# Designing an antibody Fv against FliW

The target is the bacterial flagellar assembly factor FliW: MKIETRDFGEMEIDPKEVVEFLSPIYGFENLRRFVLLYDDNIPPFTWLQSIEEPRVCFIMVDPAIAAKDYAPKLPEDTKKLLQIEKTEDTVWRALTVIPHNFADSTMNLKSPVVINPANKCAAQIILEADYPFKAPLMGEDKSC

The starting heavy (HC) and light (LC) chains, each numbered sequentially, are: VH: QVQLVESGPGRVKPSQTLSLTCTVSGDTKYLYLFDLNWIRQPAGKELEWIGRITPIGITVYNPSLKSRVTISVDRSKNEFSLTLNSVTAADTAVYFCGRFGSGMDIQYWGQGTLVTVSS VL: AIQMTQSPSTLSASVGDRVTITCRASQDIDSDLAWYQQKPGKAPKLLIYDATNLQSGVPTRFSGSGSGTEFTLTISSLQPDDFASYYCQQYYSPFTFGRGTKVEIK

Predicted starting complex, target first:
């Protein structure tokens, strides 16, 4: 199917790759259908592109790579909502905020996006554990 | 923190191909998270956006130039390039490479390189 | 494509003057507008992004205002370093630049 995007122009996507949000992203409750875009050469980052609004695209990061100790438990209500059978197959992503000064970039570890790859259903959830909403994306790794 | 430098021949003959390279140095760890652009400016005239390459490798071109333009990246060298085919005198300009910030404003610019199209 | 009409094309001013430069877009572009300063033989330098936000390291005498179709760059008290050309750029869909405003010494 063909979609319009602000950031990437006109794109052809496989309809099987459409991800449906059963619990929407906060502030974007009208947008339920997205596609994941990525490049294997930048593996921690994924672009969550709305197929409904061309100008809406989120940059997400794999929190396991960006925050080594991040290992939240999958809530039971999320497991039911997304029909997750094998918790080890669950995909976790943290939404980022990338301000004009990139060094100040943050990731939301409190409200991750959880994706069931088997059925392409997703949700933004709020974890009960005390994770930060604004964790530094640069982390403690400040090597040159 | 990020420096961009254009390089290539200063003169190209009409009907030939213009090829430029932009080399990026400094804080390049996340270079390819940001779109990389080519922009040109004829002497005393307006800035013209040529095109960009996105983080996922998709290229977007100015429609007026699309048929003649190719932008590519060599991530192993922190380089990206511009190829413009079938040049005429109208392609004489200073060529800049540029990187987006977190928005689609061009936060970092190279110093520019003059390309003259002449016999 | 979205056309950007920048005015005036040339402006003569003295040090200390308040200088105003205007860009008008052919359609609503929200706040997707940047302002650049360019000196002869140099690359443009970003001054303002998202219509009103001052880029880090830019003097506070520079300010941007506007949204939708009309945008203004203001220099509250012109300094000798400010004699240059100024360009607006929309990035709503796709990119276009204004033709520039040259600020000259009176």
């Amino acid at each position: 199917m063909k979609i319009e995007t602000r950031d990437f122009g006109e794109m052809e996507i496989d309809p099987k790759e459409v991800v449906e949000f059963l619990s929407p992203i906060y502030g974007f409750e009208n947008l339920r259908r997205f596609v994941l875009l990525y490049d294997d050469n930048i593996p921690p980052f994924t672009w969550l592109q709305s197929i409904e609004e061309p100008r809406v695209c989120f940059i997400m990061v794999d929190p396991a790579i960006a925050a080594k100790d991040y290992a939240p438990k999958l809530p039971e209500d999320t497991k039911k909502l997304l029909q997750i059978e094998k918790t080890e197959d669950t995909v976790w992503r943290a939404l980022t905020v990338i301000p004009h000064n990139f060094a100040d970039s943050t990731m939301n570890l409190k409200s991750p996006v959880v994706i069931n790859p088997a059925n392409k259903c997703a949700a933004q959830i709020i974890l009960e554990a005390d994770y930060p909403f604004k964790a530094p994306l640069m982390g403690e790794d400040k090597s040159c | 923190q990020v420096q961009l430098v254009e390089s290539g021949p200063g003169r190209v003959k009409p009907s030939q191909t213009l090829s430029l390279t932009c080399t990026v140095s400094g804080d390049t760890k996340y270079l390819y998270l940001f779109d990389l652009n080519w922009i040109r400016q004829p002497a005393g005239k307006e800035l013209e956006w040529i095109g960009r390459i996105t983080p996922i490798g998709i290229t977007v071109y100015n429609p007026s130039l699309k048929s003649r333009v190719t932008i590519s990246v060599d991530r192993s060298k922190n380089e990206f390039s511009l190829t413009l085919n079938s040049v005429t005198a109208a392609d004489t300009a200073v060529y800049f490479c540029g990187r987006f910030g977190s928005g689609m404003d061009i936060q970092y610019w190279g110093q520019g390189t003059l390309v003259t199209v002449s016999s | 494509a979205i056309q950007m009409t920048q005015s005036p094309s040339t402006l003569s001013a003295s040090v200390g003057d308040r200088v105003t430069i205007t860009c008008r877009a052919s359609q609503d572009i929200d706040s997707d507008l940047a302002w650049y300063q360019q000196k002869p033989g140099k690359a443009p330098k970003l001054l303002i992004y998202d219509a009103t936000n001052l880029q880090s390291g830019v003097p506070t005498r520079f300010s941007g205002s506007g949204s939708g179709t009309e945008f203004t760059l203001t220099i509250s008290s012109l300094q000798p370093d400010d004699f240059a050309s100024y360009y607006c750029q929309q990035y709503y869909s796709p990119f276009t630049f204004g033709r520039g405003t040259k600020v000259e010494i009176k």

All structures and binding effects here are computed rather than measured.

## HC T28→S and HC L36→R

What happens when CDR-H1 loses a methyl group and gains an arginine?

Prediction: The pair is beneficial and becomes the template. HC S28 grazes target F102 and M138, while position 36 makes no steady contact before or after. HC Y32 gains packing against target I42 and F45, and HC S102 loses some contacts. The benefit may be indirect, through loop shape.

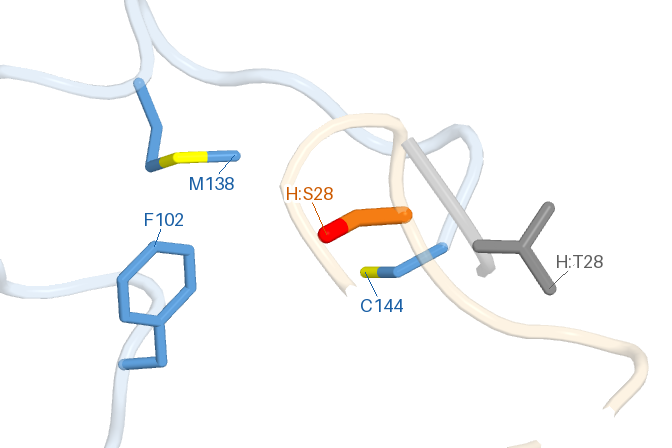
HC T28→S near target F102, M138 and C144, with the old side chain gray, the new one orange and target residues blue. Dashes in these pictures mark polar contacts in a single prediction; the text counts only contacts that most of the models share.

## HC L33→D and HC P55→D

How do aspartates fare in CDR-H1 and CDR-H2?

Prediction: They are strongly deleterious. HC L33 nestles against target F45, W47 and F102, whereas D33 only brushes target I42. Position 55 still meets target W47, but the binder shifts. This aromatic patch probably cannot compensate charged groups for the water they shed.

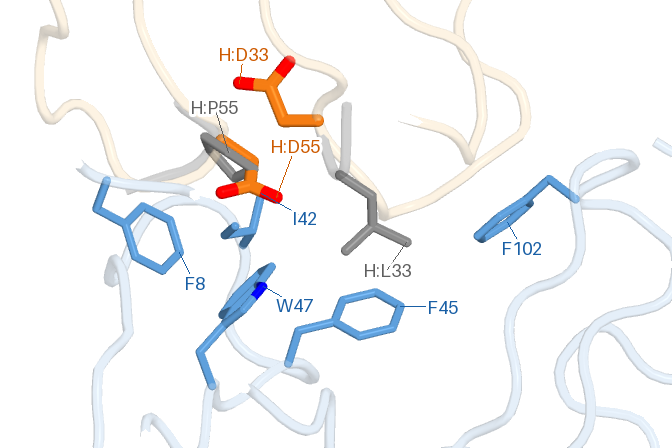
HC L33→D and P55→D with target F45, W47 and F102.

## HC S28→F and HC T54→I

Does the interface welcome larger hydrophobic side chains?

Prediction: This candidate is much worse than the template. HC F28 lies against target F102 and A103, and HC I54 retains threonine's contact with target F8. However, HC Y30 loses target F102 and HC M104 loses target R6. The added bulk may displace neighbors.

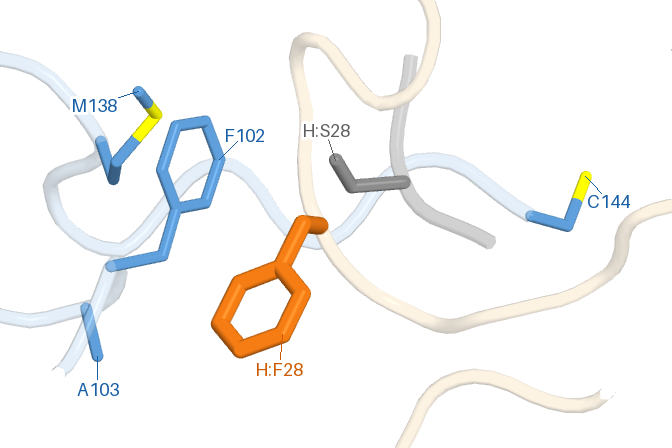
HC S28→F near target F102, A103 and M138.

## HC G26→V and HC F34→Y

What do a valine and an extra hydroxyl do in CDR-H1?

Prediction: The effect is neutral, so the template stays. Position 26 remains without a steady target contact, and HC Y34 rests on target F102 as phenylalanine does. Keeping the ring plausibly preserves the packing.

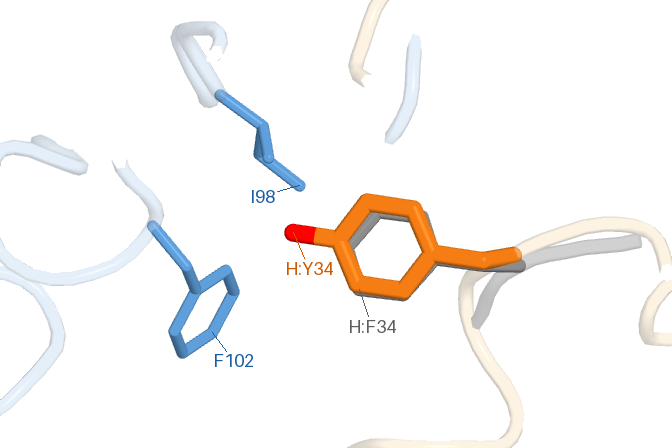
HC F34→Y beside target I98 and F102.

## LC D32→G and LC Y49→N

Can CDR-L1 and the light-chain framework use smaller residues?

Prediction: Together the mutations are highly deleterious. LC D32's salt bridge to target R55 disappears, although LC D30 forms a substitute. LC N49 lacks tyrosine's packing on target H100, which also loses hydrogen bonds from HC D105 and LC Q55. Disrupting two sites likely explains the cost.

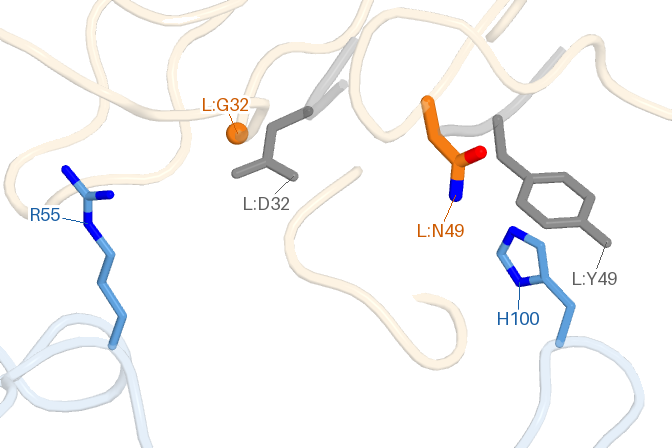
LC D32→G and Y49→N with target R55 and H100.

## HC D27→F and HC S28→Y

What follows from adjacent aromatic rings in CDR-H1?

Prediction: Little changes, and the template is retained. HC F27 skims target S143. HC Y28 goes beyond serine's light touch, packing against target F102 and K142 and hydrogen-bonding to the target's A103 backbone. Since a ring is tolerated here, HC T54→I becomes a suspect in the earlier loss, though it is never tested alone.

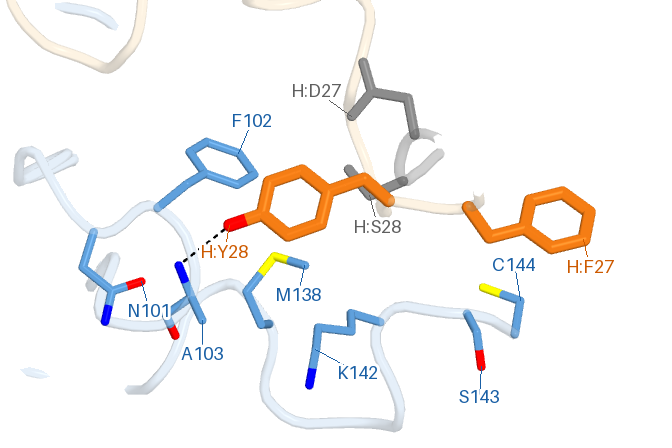
HC D27→F and S28→Y near target F102, A103, K142 and S143.

## HC Y30→L and LC Y92→E

Are these CDR-H1 and CDR-L3 tyrosines replaceable?

Prediction: Replacing both is deleterious. HC L30 keeps target F102 and M138 but loses F45. LC E92 forms a salt bridge with target R55 in place of tyrosine's packing and backbone hydrogen bond. The charge pair apparently cannot repay the combined losses.

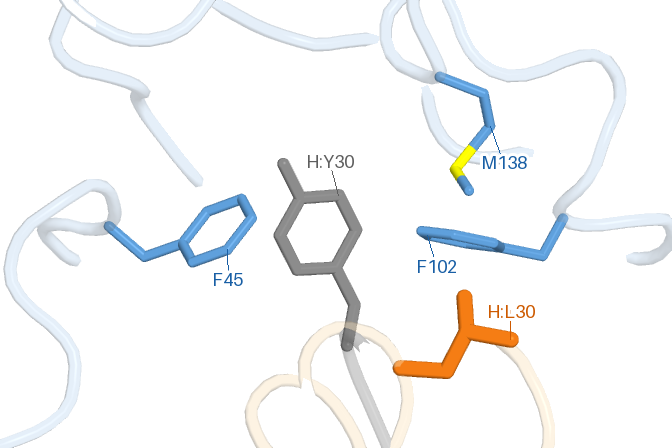
HC Y30→L with target F45, F102 and M138.

## HC S28→I and HC M104→E

How does an isoleucine in CDR-H1 combine with an acid in CDR-H3?

Prediction: The combination is deleterious. HC I28 loses serine's faint contacts. HC E104 trades methionine's packing on target R6 for a salt bridge, but also approaches target D7. Repulsion between those acids may offset the attraction.

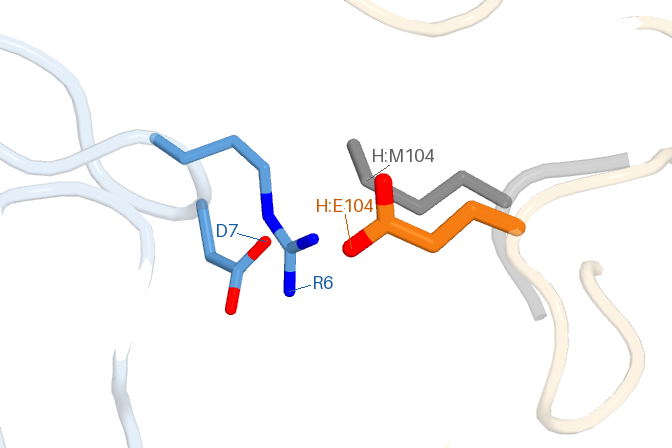
HC M104→E beside target R6 and D7.

## HC P55→V and LC Y49→L

Can aliphatic side chains stand in for these rings?

Prediction: The result is strongly deleterious. HC V55 still touches target W47, but LC L49 loses target H100 and the binder repositions. Both candidates that replace HC P55 shift, suggesting that proline's rigidity helps shape CDR-H2, although each carries another mutation.

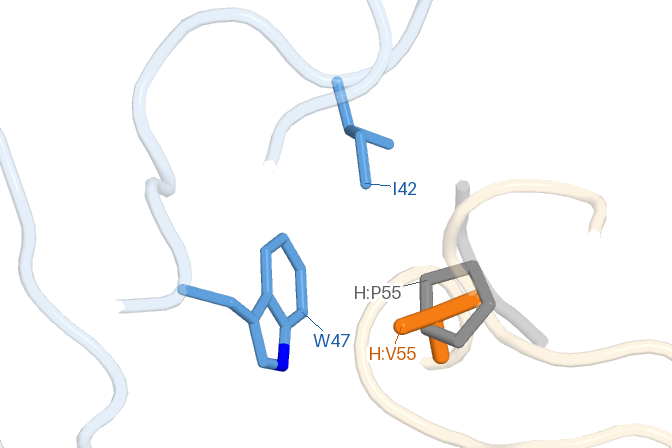
HC P55→V near target I42 and W47.

## HC S102→Y and LC D32→G

What if CDR-H3 grows while CDR-L1 shrinks?

Prediction: A large deleterious effect follows. HC S102 packs against target I98 and H100 and hydrogen-bonds to the target's P99 backbone; tyrosine keeps only I98. LC G32 again forfeits the bridge to target R55. Poor fit against the target loop and lost charge pairing could both contribute.

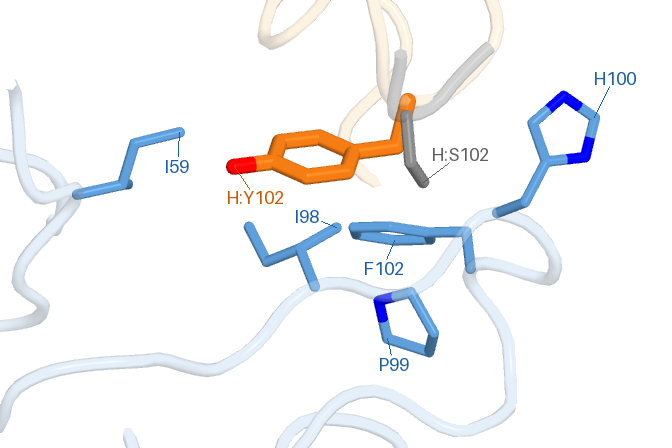
HC S102→Y with target I98, P99 and H100.

## HC D27→W and LC Y49→T

How do tryptophan in CDR-H1 and threonine in the framework perform?

Prediction: They prove deleterious. HC W27 gains only a glancing contact with target C144. LC T49 still touches target H100, but LC Q55 loses its hydrogen bond there. Tyrosine's broad ring may support that histidine better than any of the smaller replacements.

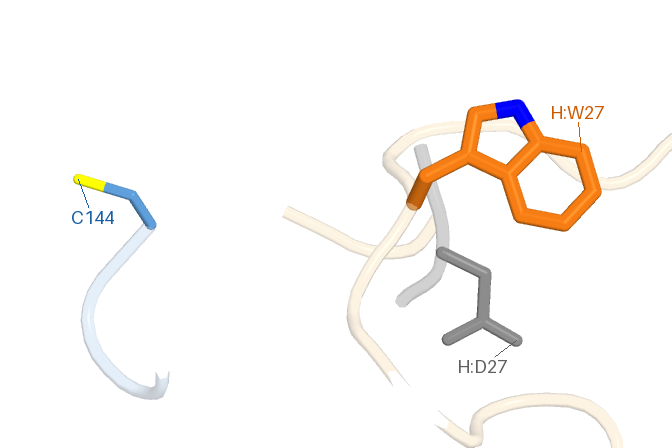
HC D27→W near target C144.

## HC S28→T and HC D35→S

What comes of restoring threonine and removing a CDR-H1 charge?

Prediction: The outcome is neutral, leaving the template unchanged. Position 28 gives up slight contacts with target F102 and M138, and position 35 one with target D7. With threonine tolerated, serine alone is a doubtful explanation for the first candidate's gain.

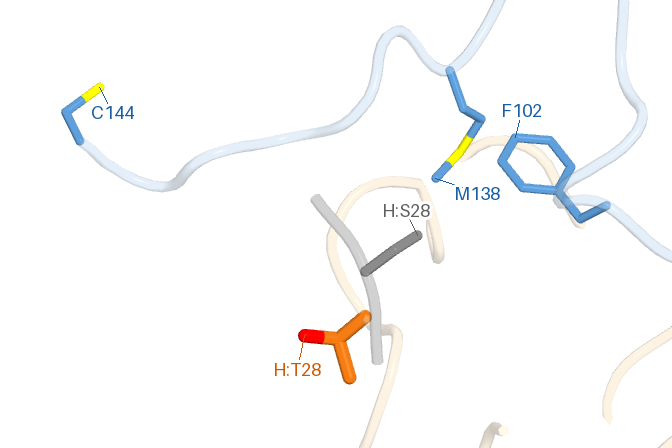
HC S28→T near target F102, M138 and C144.

## HC L31→G and HC G57→R

What happens when CDR-H1 gains a glycine and CDR-H2 gains a charge?

Prediction: These mutations are beneficial, and both join the template. Neither original residue contacts the target steadily, nor does HC G31. HC R57 forms a salt bridge with target D39, and HC V60 regains packing on target F8. Adding a charge pair without sacrificing packing plausibly helps, though the glycine may also contribute.

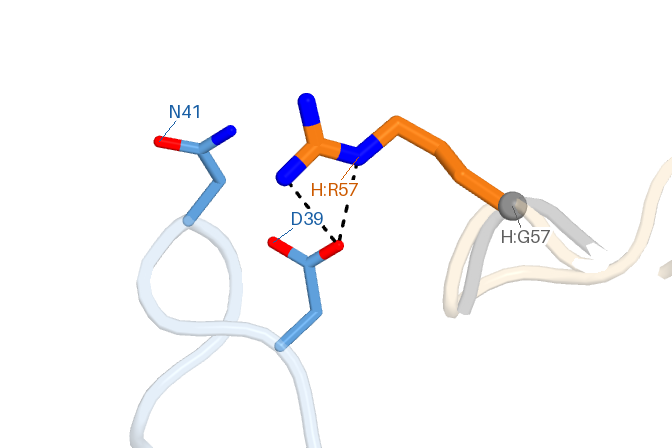
HC G57→R near target D39 and N41.

## HC S102→N and HC D105→E

Does CDR-H3 respond to slightly longer polar side chains?

Prediction: The pair is neutral and is not adopted. HC N102 keeps serine's hydrogen bond to the target's P99 backbone and adds bonds to target I98 and H100. HC E105 loses aspartate's bond to target H100 and hardly reaches it. Gain and loss may cancel.

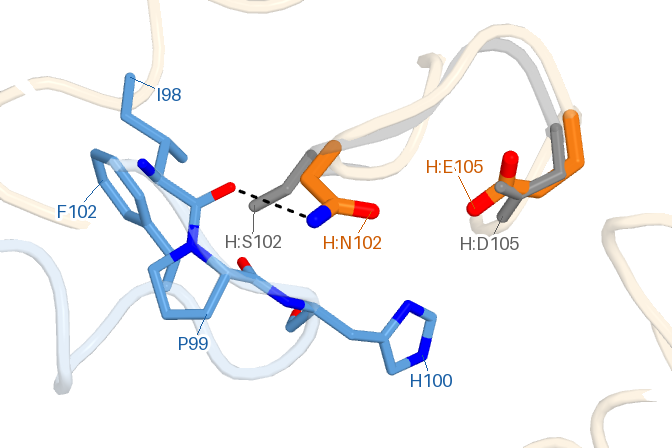
HC S102→N and D105→E with target I98, P99 and H100.

## The resulting design

The best design carries HC T28→S, L31→G, L36→R and G57→R. It is predicted to be far better than the start, with a confidently modelled interface.

Its sequences are: VH: QVQLVESGPGRVKPSQTLSLTCTVSGDSKYGYLFDRNWIRQPAGKELEWIGRITPIRITVYNPSLKSRVTISVDRSKNEFSLTLNSVTAADTAVYFCGRFGSGMDIQYWGQGTLVTVSS VL: AIQMTQSPSTLSASVGDRVTITCRASQDIDSDLAWYQQKPGKAPKLLIYDATNLQSGVPTRFSGSGSGTEFTLTISSLQPDDFASYYCQQYYSPFTFGRGTKVEIK

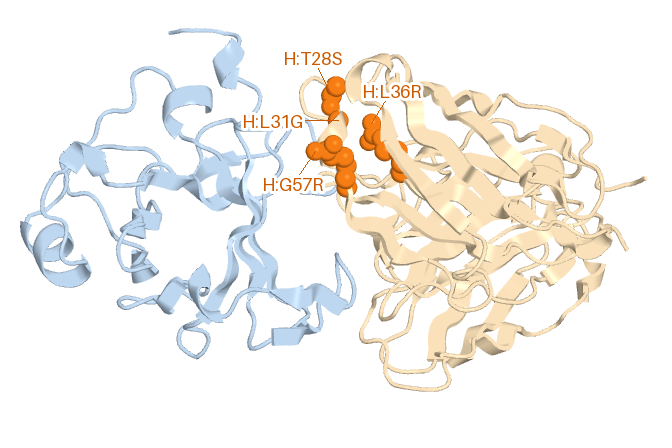
The final complex, with the target pale blue, the binder pale orange and mutated side chains as orange spheres.

## What FliW wants from a binder

Because the mutations come in pairs, individual preferences remain inferences. The predictions favor nonpolar packing on target F45, W47 and F102, supplied by HC Y30, Y32, L33, P55 and a ring at HC 34. HC T54, I56, I58 and V60 cover target F8.

Around that core, they favor HC R57 opposite target D39, LC D32 and Y92 beside target R55, and uncharged HC M104 near target R6 and D7. Target H100 appears best served by LC Y49, hydrogen bonds from LC Q55 and HC D105, and a compact polar residue at HC 102.

The predictions argue against acids on the aromatic patch, replacing HC P55, shrinking LC Y49 or D32, bulky residues at HC 102, and trading established packing for a salt bridge.